A largely helical surface that mixes greasy and aromatic side chains with charged ones poses a chemical problem: how can a binder cover the nonpolar patches without stranding a charge? The target here is phage tail assembly chaperone G, from Eubacteriales. All structures and binding outcomes below come from computation, not experiment.

Target sequence: MKIKLNIDNKEKIFYLKKVKGSLYRRFLEIQQILIDSENSEKGYGLEHFDMMVTFICQAFNNQFTENELLDDIGADEITLKFYEIAKFVSDKTAEGMKRISKN

Starting minibinder: NNTKQKLLLRVVMLMFKLLQMAQSSSISDKGAKEVEKFLDKVAEEAQKSLNSPNFEEIMAELAKELEAMLKKVKKSLQQ

Co-folded model of the target and the binder:
């Protein structure tokens, strides 16, 4: 998985190859926050967007800052990139659970 | 732009809820695969629509499809 960013007028490509334990743990925390928000009258908002931004940076080992991410790509692309990474993390988890006969 | 972001955020959150349900041990393997294929299609359509003049219509339709799938899966888990 990769993300392409323009930083200081240079195109840079960053890779997510391996789901580290810290990234997986953060994914589980975000998953729980979203579940808890489901029945909230407040719904989804800025706090969830900020979580997505931080998570994307963490997924790429903080090789770019949140401002560098926010200054280059639109909010809609950030939202879809978050889902893309979450799907990648989920797929790796599902493979592991199948080997344990959980799914 | 704010309206565009809210619609997309709603779609992505619905996709994430379905993804969680597909990971649940309460759903059958066949049900999980069906949901995952549906989510892959929705993600592809959402990505293609980012620069479309019909973006808002597409997001509204995807949200309706996602809500219908959520109800279907929730009902099957209750049975």
């Amino acid at each position: 998985m990769k993300i392409k960013l323009n930083i200081d007028n240079k195109e840079k490509i960053f890779y997510l190859k391996k789901v580290k334990g810290s990234l997986y743990r953060r994914f589980l925390e975000i998953q729980q926050i979203l579940i808890d928000s489901e029945n909230s009258e407040k719904g989804y908002g800025l706090e969830h967007f900020d979580m997505m931004v931080t998570f994307i940076c963490q997924a790429f080992n903080n090789q770019f800052t949140e401002n560098e991410l926010l200054d280059d790509i639109g909010a809609d692309e950030i939202t879809l990139k978050f889902y893309e990474i979450a799907k990648f993390v989920s797929d790796k988890t599902a493979e592991g659970m199948k080997r344990i006969s959980k799914n | 732009n704010n309206t565009k972001q809210k619609l997309l955020l709603r779609v992505v959150m619905l996709m994430f809820k379905l993804l969680q349900m597909a990971q649940s041990s309460s759903i059958s393997d066949k049900g999980a695969k069906e949901v995952e294929k549906f989510l892959d299609k929705v993600a592809e359509e959402a990505q293609k629509s980012l620069n479309s003049p019909n973006f808002e219509e597409i997001m509204a339709e995807l949200a309706k499809e996602l809500e219908a799938m959520l109800k279907k899966v929730k009902k099957s888990l209750q049975q």

Each step mutates the parent, the best design so far, and is compared with it.

## Step 1: M15Q

Binder M15, in helix 1, rests against target Y83. Suppose M15Q were introduced. What would happen to binding?

Prediction: Probably little change, so the parent stays. Glutamine still meets Y83, perhaps because it is similarly long and flexible.

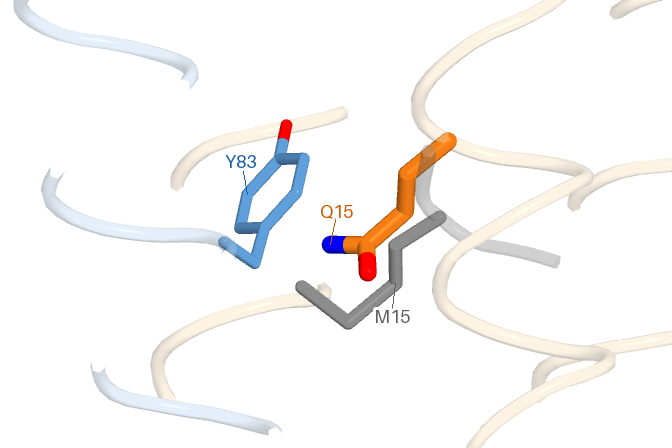
M15Q beside target Y83, with the old side chain gray, the new one orange and target residues blue. Only one of the repeated predictions is pictured each time, with dashes for its possible hydrogen bonds; a bond that most other predictions lack is treated as absent in the text.

## Step 2: M13L+L50V

Binder M13 touches target L34 and Y44, while L50, in helix 2, touches target D76 and L80. Should M13L+L50V be considered a gain-of-binding variant?

Prediction: No, it looks neutral and is set aside. Leucine keeps methionine's partners and adds target E38; valine trades its predecessor's for target E77. Gains and losses may cancel.

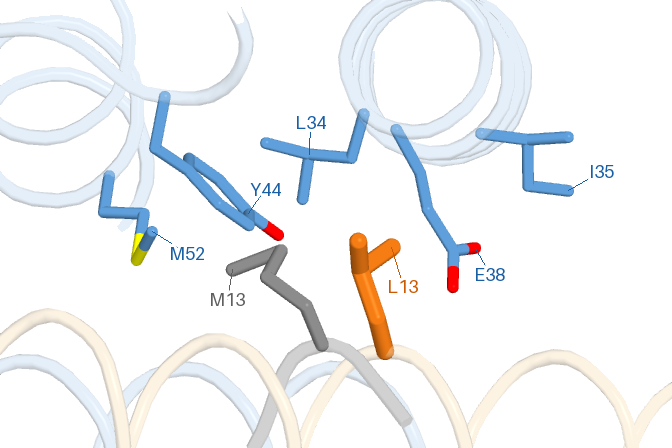
M13L near target L34, E38 and Y44.

## Step 3: Q5M+L39Y

Binder Q5 contacts target A75, and L39, in helix 2, grazes target Y83. True or false: Q5M+L39Y would boost affinity.

Prediction: False; expected affinity falls, and the pair is dropped. The binder's placement becomes uncertain, so contacts cannot explain the loss or single out either mutation.

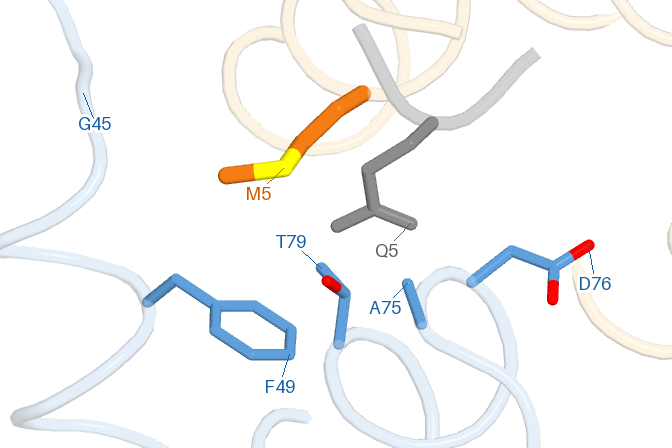
Q5M near target A75, D76 and T79.

## Step 4: A43F

Binder A43, in helix 2, only just reaches target Y83. Suppose it became phenylalanine. How would binding respond?

Prediction: It would likely improve, making this the new parent. The ring lies against target L80, Y83 and E84. Covering that partly nonpolar patch apparently outweighs a lost salt bridge between binder K17 and target E38.

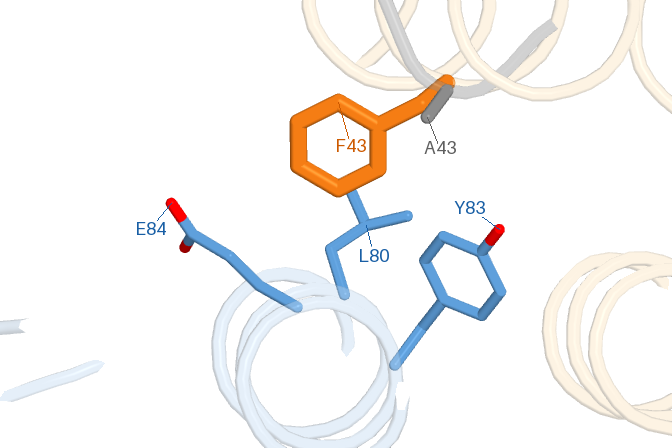
A43F with target L80, Y83 and E84.

## Step 5: S26K

Binder S26 sits in a loop with no lasting target contact. Does S26K count as a gain-of-binding variant?

Prediction: No, modelled binding is level, and serine stays. Lysine finds no steady partner either.

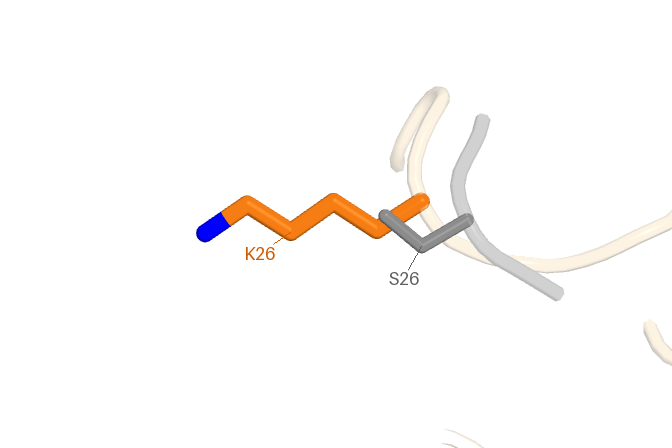
S26K, with no target residue close enough to draw.

## Step 6: E36D

Binder E36, in helix 2, lies near another acid, target D91. True or false: E36D would raise affinity.

Prediction: False; computed affinity holds steady, and the parent remains. Aspartate forms a salt bridge with target K87 but stays near D91, so repulsion probably persists.

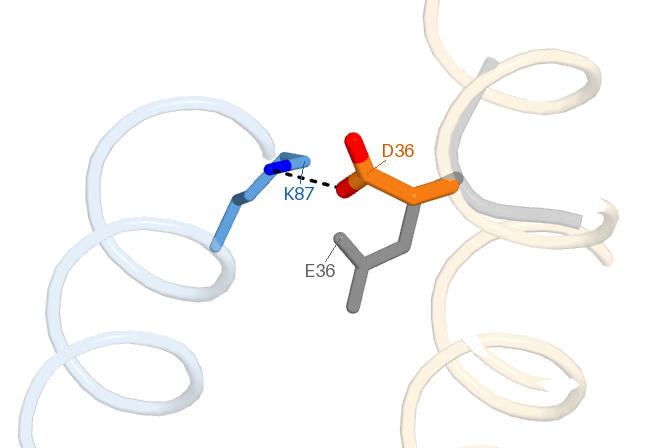
E36D beside target K87.

## Step 7: K6Q+F16L

In helix 1, binder K6 has no steady partner, while F16 contacts target F27, Q31, L34, F82 and A86. What would K6Q+F16L do to binding?

Prediction: It would likely strengthen it, and both mutations carry forward. Q6 settles against target Y44. L16 touches target Y83 and makes a backbone hydrogen bond with target Q31, while binder K17 gains target I35. The helix may seat better, though neither mutation can be credited alone.

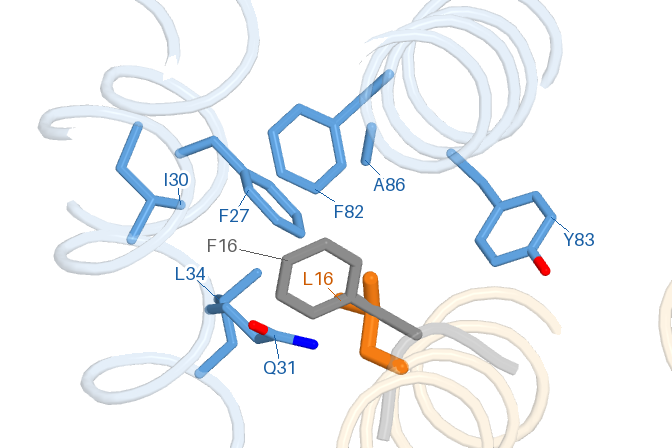
F16L among target F27, Q31, L34 and Y83.

## Step 8: S25P

Binder S25 is a loop residue without a consistent target contact. Should S25P be considered a gain-of-binding variant?

Prediction: No, it appears neutral and is not kept. Proline restricts the backbone, but it too stays clear of the interface.

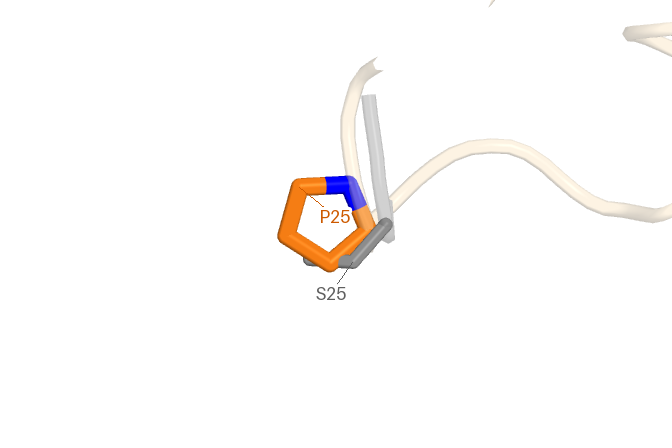
S25P, with no target residue near enough to show.

## Step 9: Q20K

Binder Q20, in helix 1, touches target Q31 and I35 and hydrogen-bonds to target Q32. True or false: Q20K would boost affinity.

Prediction: False; expected affinity barely moves, so glutamine stays. Lysine keeps only the hydrogen bond. A new contact between binder A46 and target L80 may compensate.

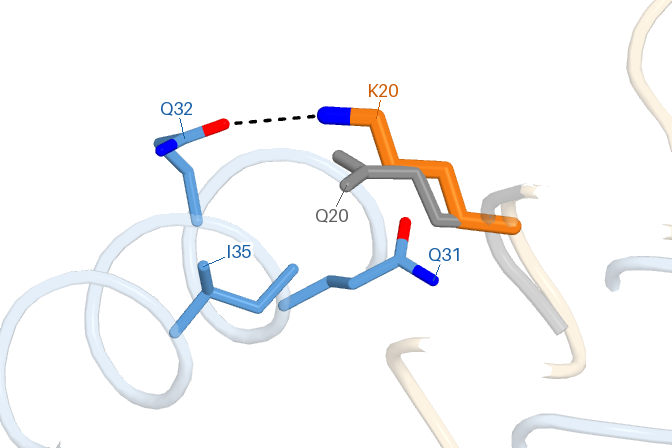
Q20K near target Q31, Q32 and I35.

## Step 10: M13K

Binder M13 now lies against target L34, E38 and Y44. Suppose lysine replaced it. What would happen to binding?

Prediction: Probably very little, and the parent stands. Lysine retains L34 and hydrogen-bonds to target S37, without forming a salt bridge to E38. Methionine's particular contacts seem dispensable.

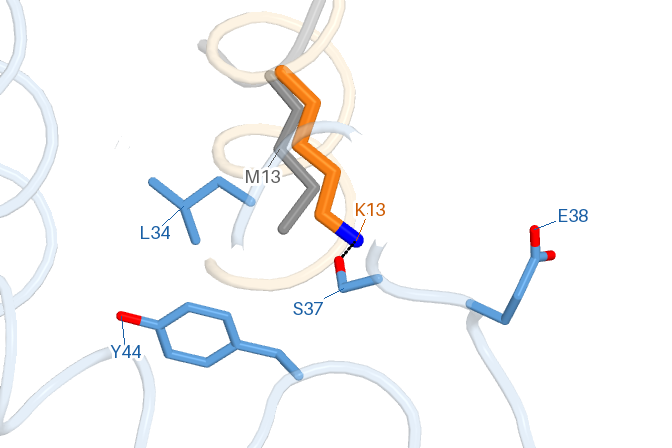
M13K with target L34, S37, E38 and Y44.

## Step 11: Q5V+A22W

In helix 1, binder Q5 touches target A75 and hydrogen-bonds to target T79; A22 has no regular partner. Is Q5V+A22W a gain-of-binding variant?

Prediction: No, modelled binding is about the same, and neither is retained. Valine keeps A75 but cannot make the side-chain hydrogen bond, while tryptophan reaches target S90 and A94. These effects could offset each other.

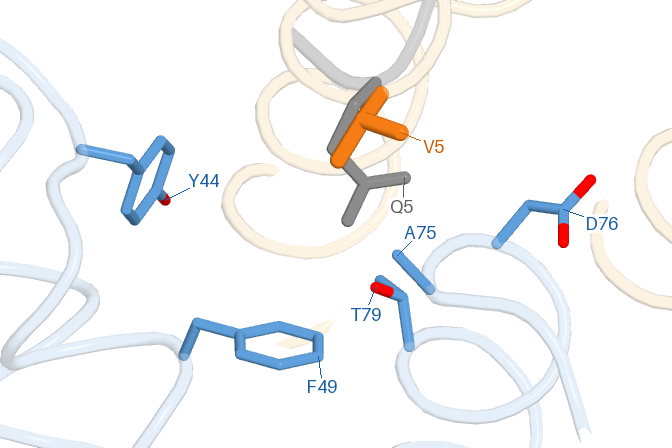
Q5V near target A75 and T79.

## Step 12: V12Y

Binder V12, midway along helix 1, sits against target T79 and Y83. True or false: V12Y would increase affinity.

Prediction: False; computed affinity drops, so valine stays. Tyrosine adds target L34 and F82, but binder L16 loses Y83 and its hydrogen bond with target Q31, and binder Q5 leaves target A75. The bulky ring plausibly shifts the helix.

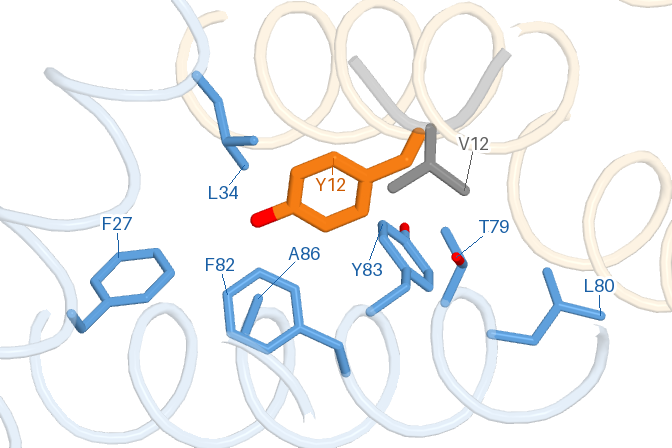
V12Y among target L34, T79, F82 and Y83.

## Step 13: F43E

Binder F43 covers target L80, Y83 and E84. Suppose F43E were introduced. How would binding fare?

Prediction: It would probably weaken, and phenylalanine is retained. Glutamate still touches Y83, but loses L80 and brings negative charge near E84. Reduced nonpolar cover and repulsion are both likely costs.

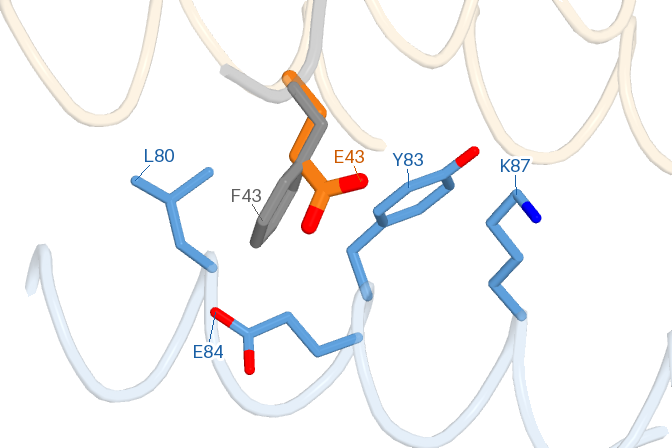
F43E with target L80, Y83 and E84.

## Step 14: M15I

Binder M15 still leans on target Y83. Should M15I be considered a gain-of-binding variant?

Prediction: No, it is expected to lose a great deal of binding and is discarded. Isoleucine keeps Y83, but binder Q5, L16 and L19 lose target A75, Y83 and K87 respectively, despite some new contacts elsewhere. Since glutamine was tolerated in an earlier parent, branching beside the backbone may be what disturbs the fit.

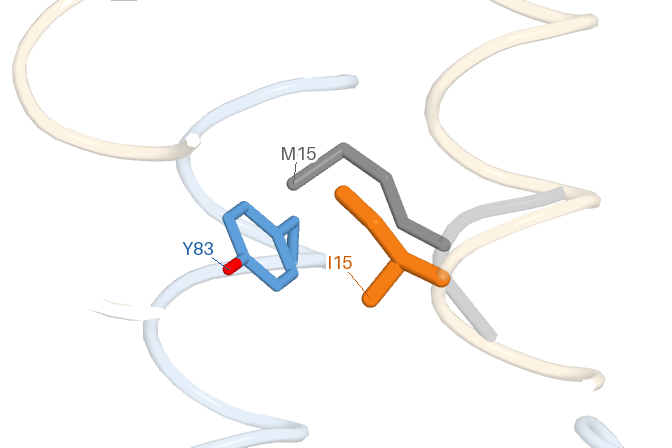
M15I beside target Y83.

## Step 15: F55H

Binder F55, in helix 3, makes no persistent target contact. True or false: F55H would boost affinity.

Prediction: False; modelled affinity stays level, and the parent is unchanged. Histidine merely brushes target D76, probably too lightly to matter.

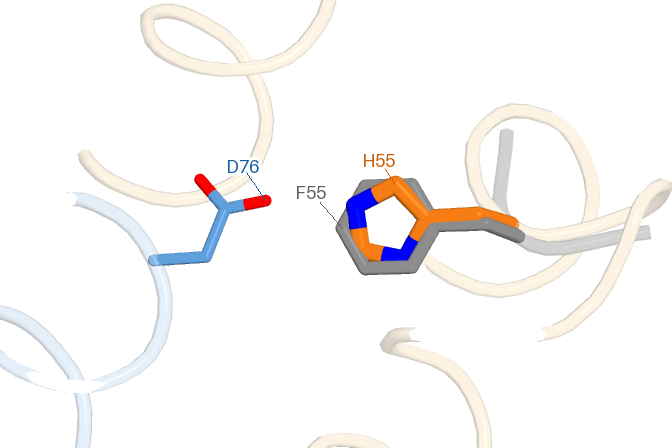
F55H near target D76.

## Step 16: M13A

Binder M13 contacts target L34, E38 and Y44. Suppose it were shortened to alanine. What would happen to binding?

Prediction: It would likely improve, and this becomes the parent. Alanine keeps L34 and Y44. Binder R10 now reaches E38 and Y44, and binder L14 reaches E38. The small side chain may let these neighbors approach in a way that methionine, leucine and lysine do not.

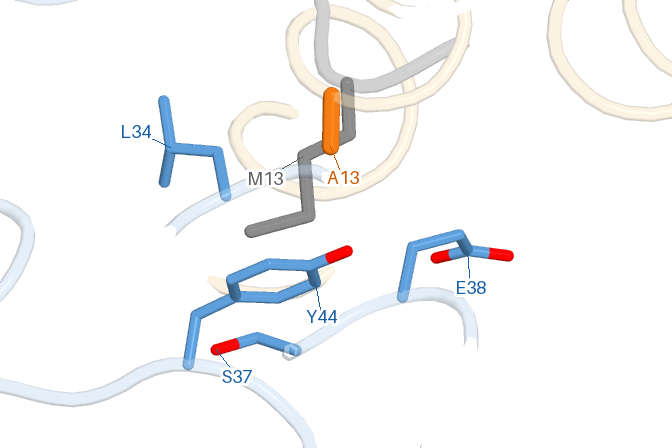
M13A with target L34, E38 and Y44.

## Step 17: S25P+S26K

Binder loop residues S25 and S26 still lack steady partners. Does S25P+S26K qualify as a gain-of-binding variant?

Prediction: No, the pair looks neutral, as each mutation did alone, and the parent stays. Neither new residue engages the target consistently.

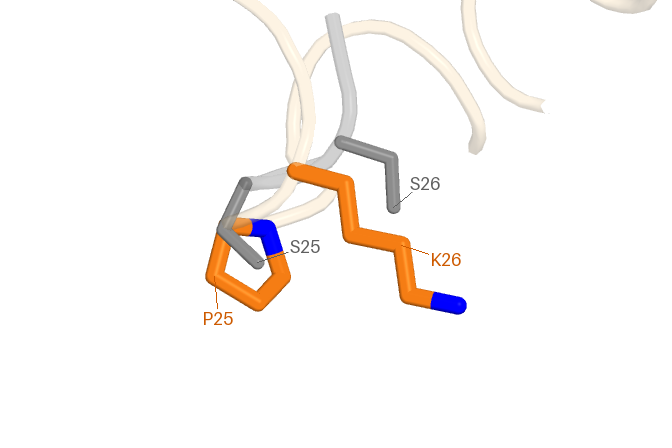
S25P+S26K, with no target residue close enough to draw.

## The resulting design

The best design carries K6Q+M13A+F16L+A43F. It is predicted to bind far better than the starting binder, with a confidently modelled interface.

Final sequence: NNTKQQLLLRVVALMLKLLQMAQSSSISDKGAKEVEKFLDKVFEEAQKSLNSPNFEEIMAELAKELEAMLKKVKKSLQQ

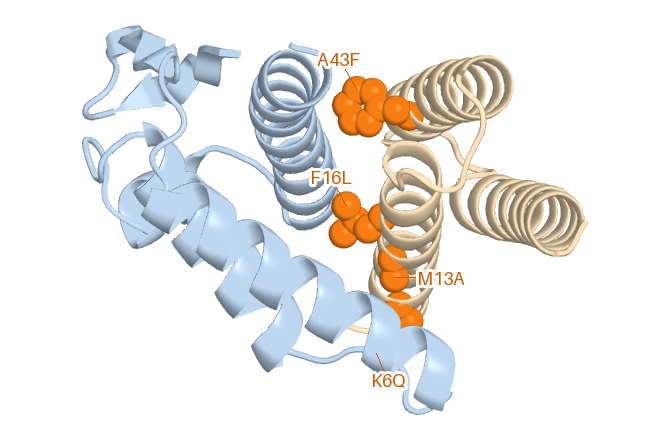
The final complex, with the target pale blue, the binder pale orange and side chains that differ from the start as orange spheres.

## What this target wants

The predictions favor a closely seated helix 1 with a nonpolar face. Binder L8, L9 and V12 gather around target T79, with L8 also reaching target L80 and L9 target Y44 and M52. Binder V12, M15 and L16 meet target Y83. Position 12 fares better with valine than tyrosine, position 13 with tiny alanine, and position 15 with an unbranched side chain. Leucine at 16 is favored together with glutamine at 6, though the two are untested separately.

On helix 2, the predictions favor a large nonpolar ring at binder position 43, over target L80, Y83 and E84, with binder A46 and L50 also covering L80. Polar contacts border this core: binder R10 forms a salt bridge with target E38, and binder Q5, Q6, K17 and Q23 hydrogen-bond to target T79, the Y44 backbone, N39 and S90 respectively.

The modelled changes to avoid in the binder are a bulky ring at 12, isoleucine at 15, an acid at 43 and the Q5M+L39Y pair. The mutations tried at binder positions 25, 26 and 55, which make little or no target contact, offer no predicted benefit.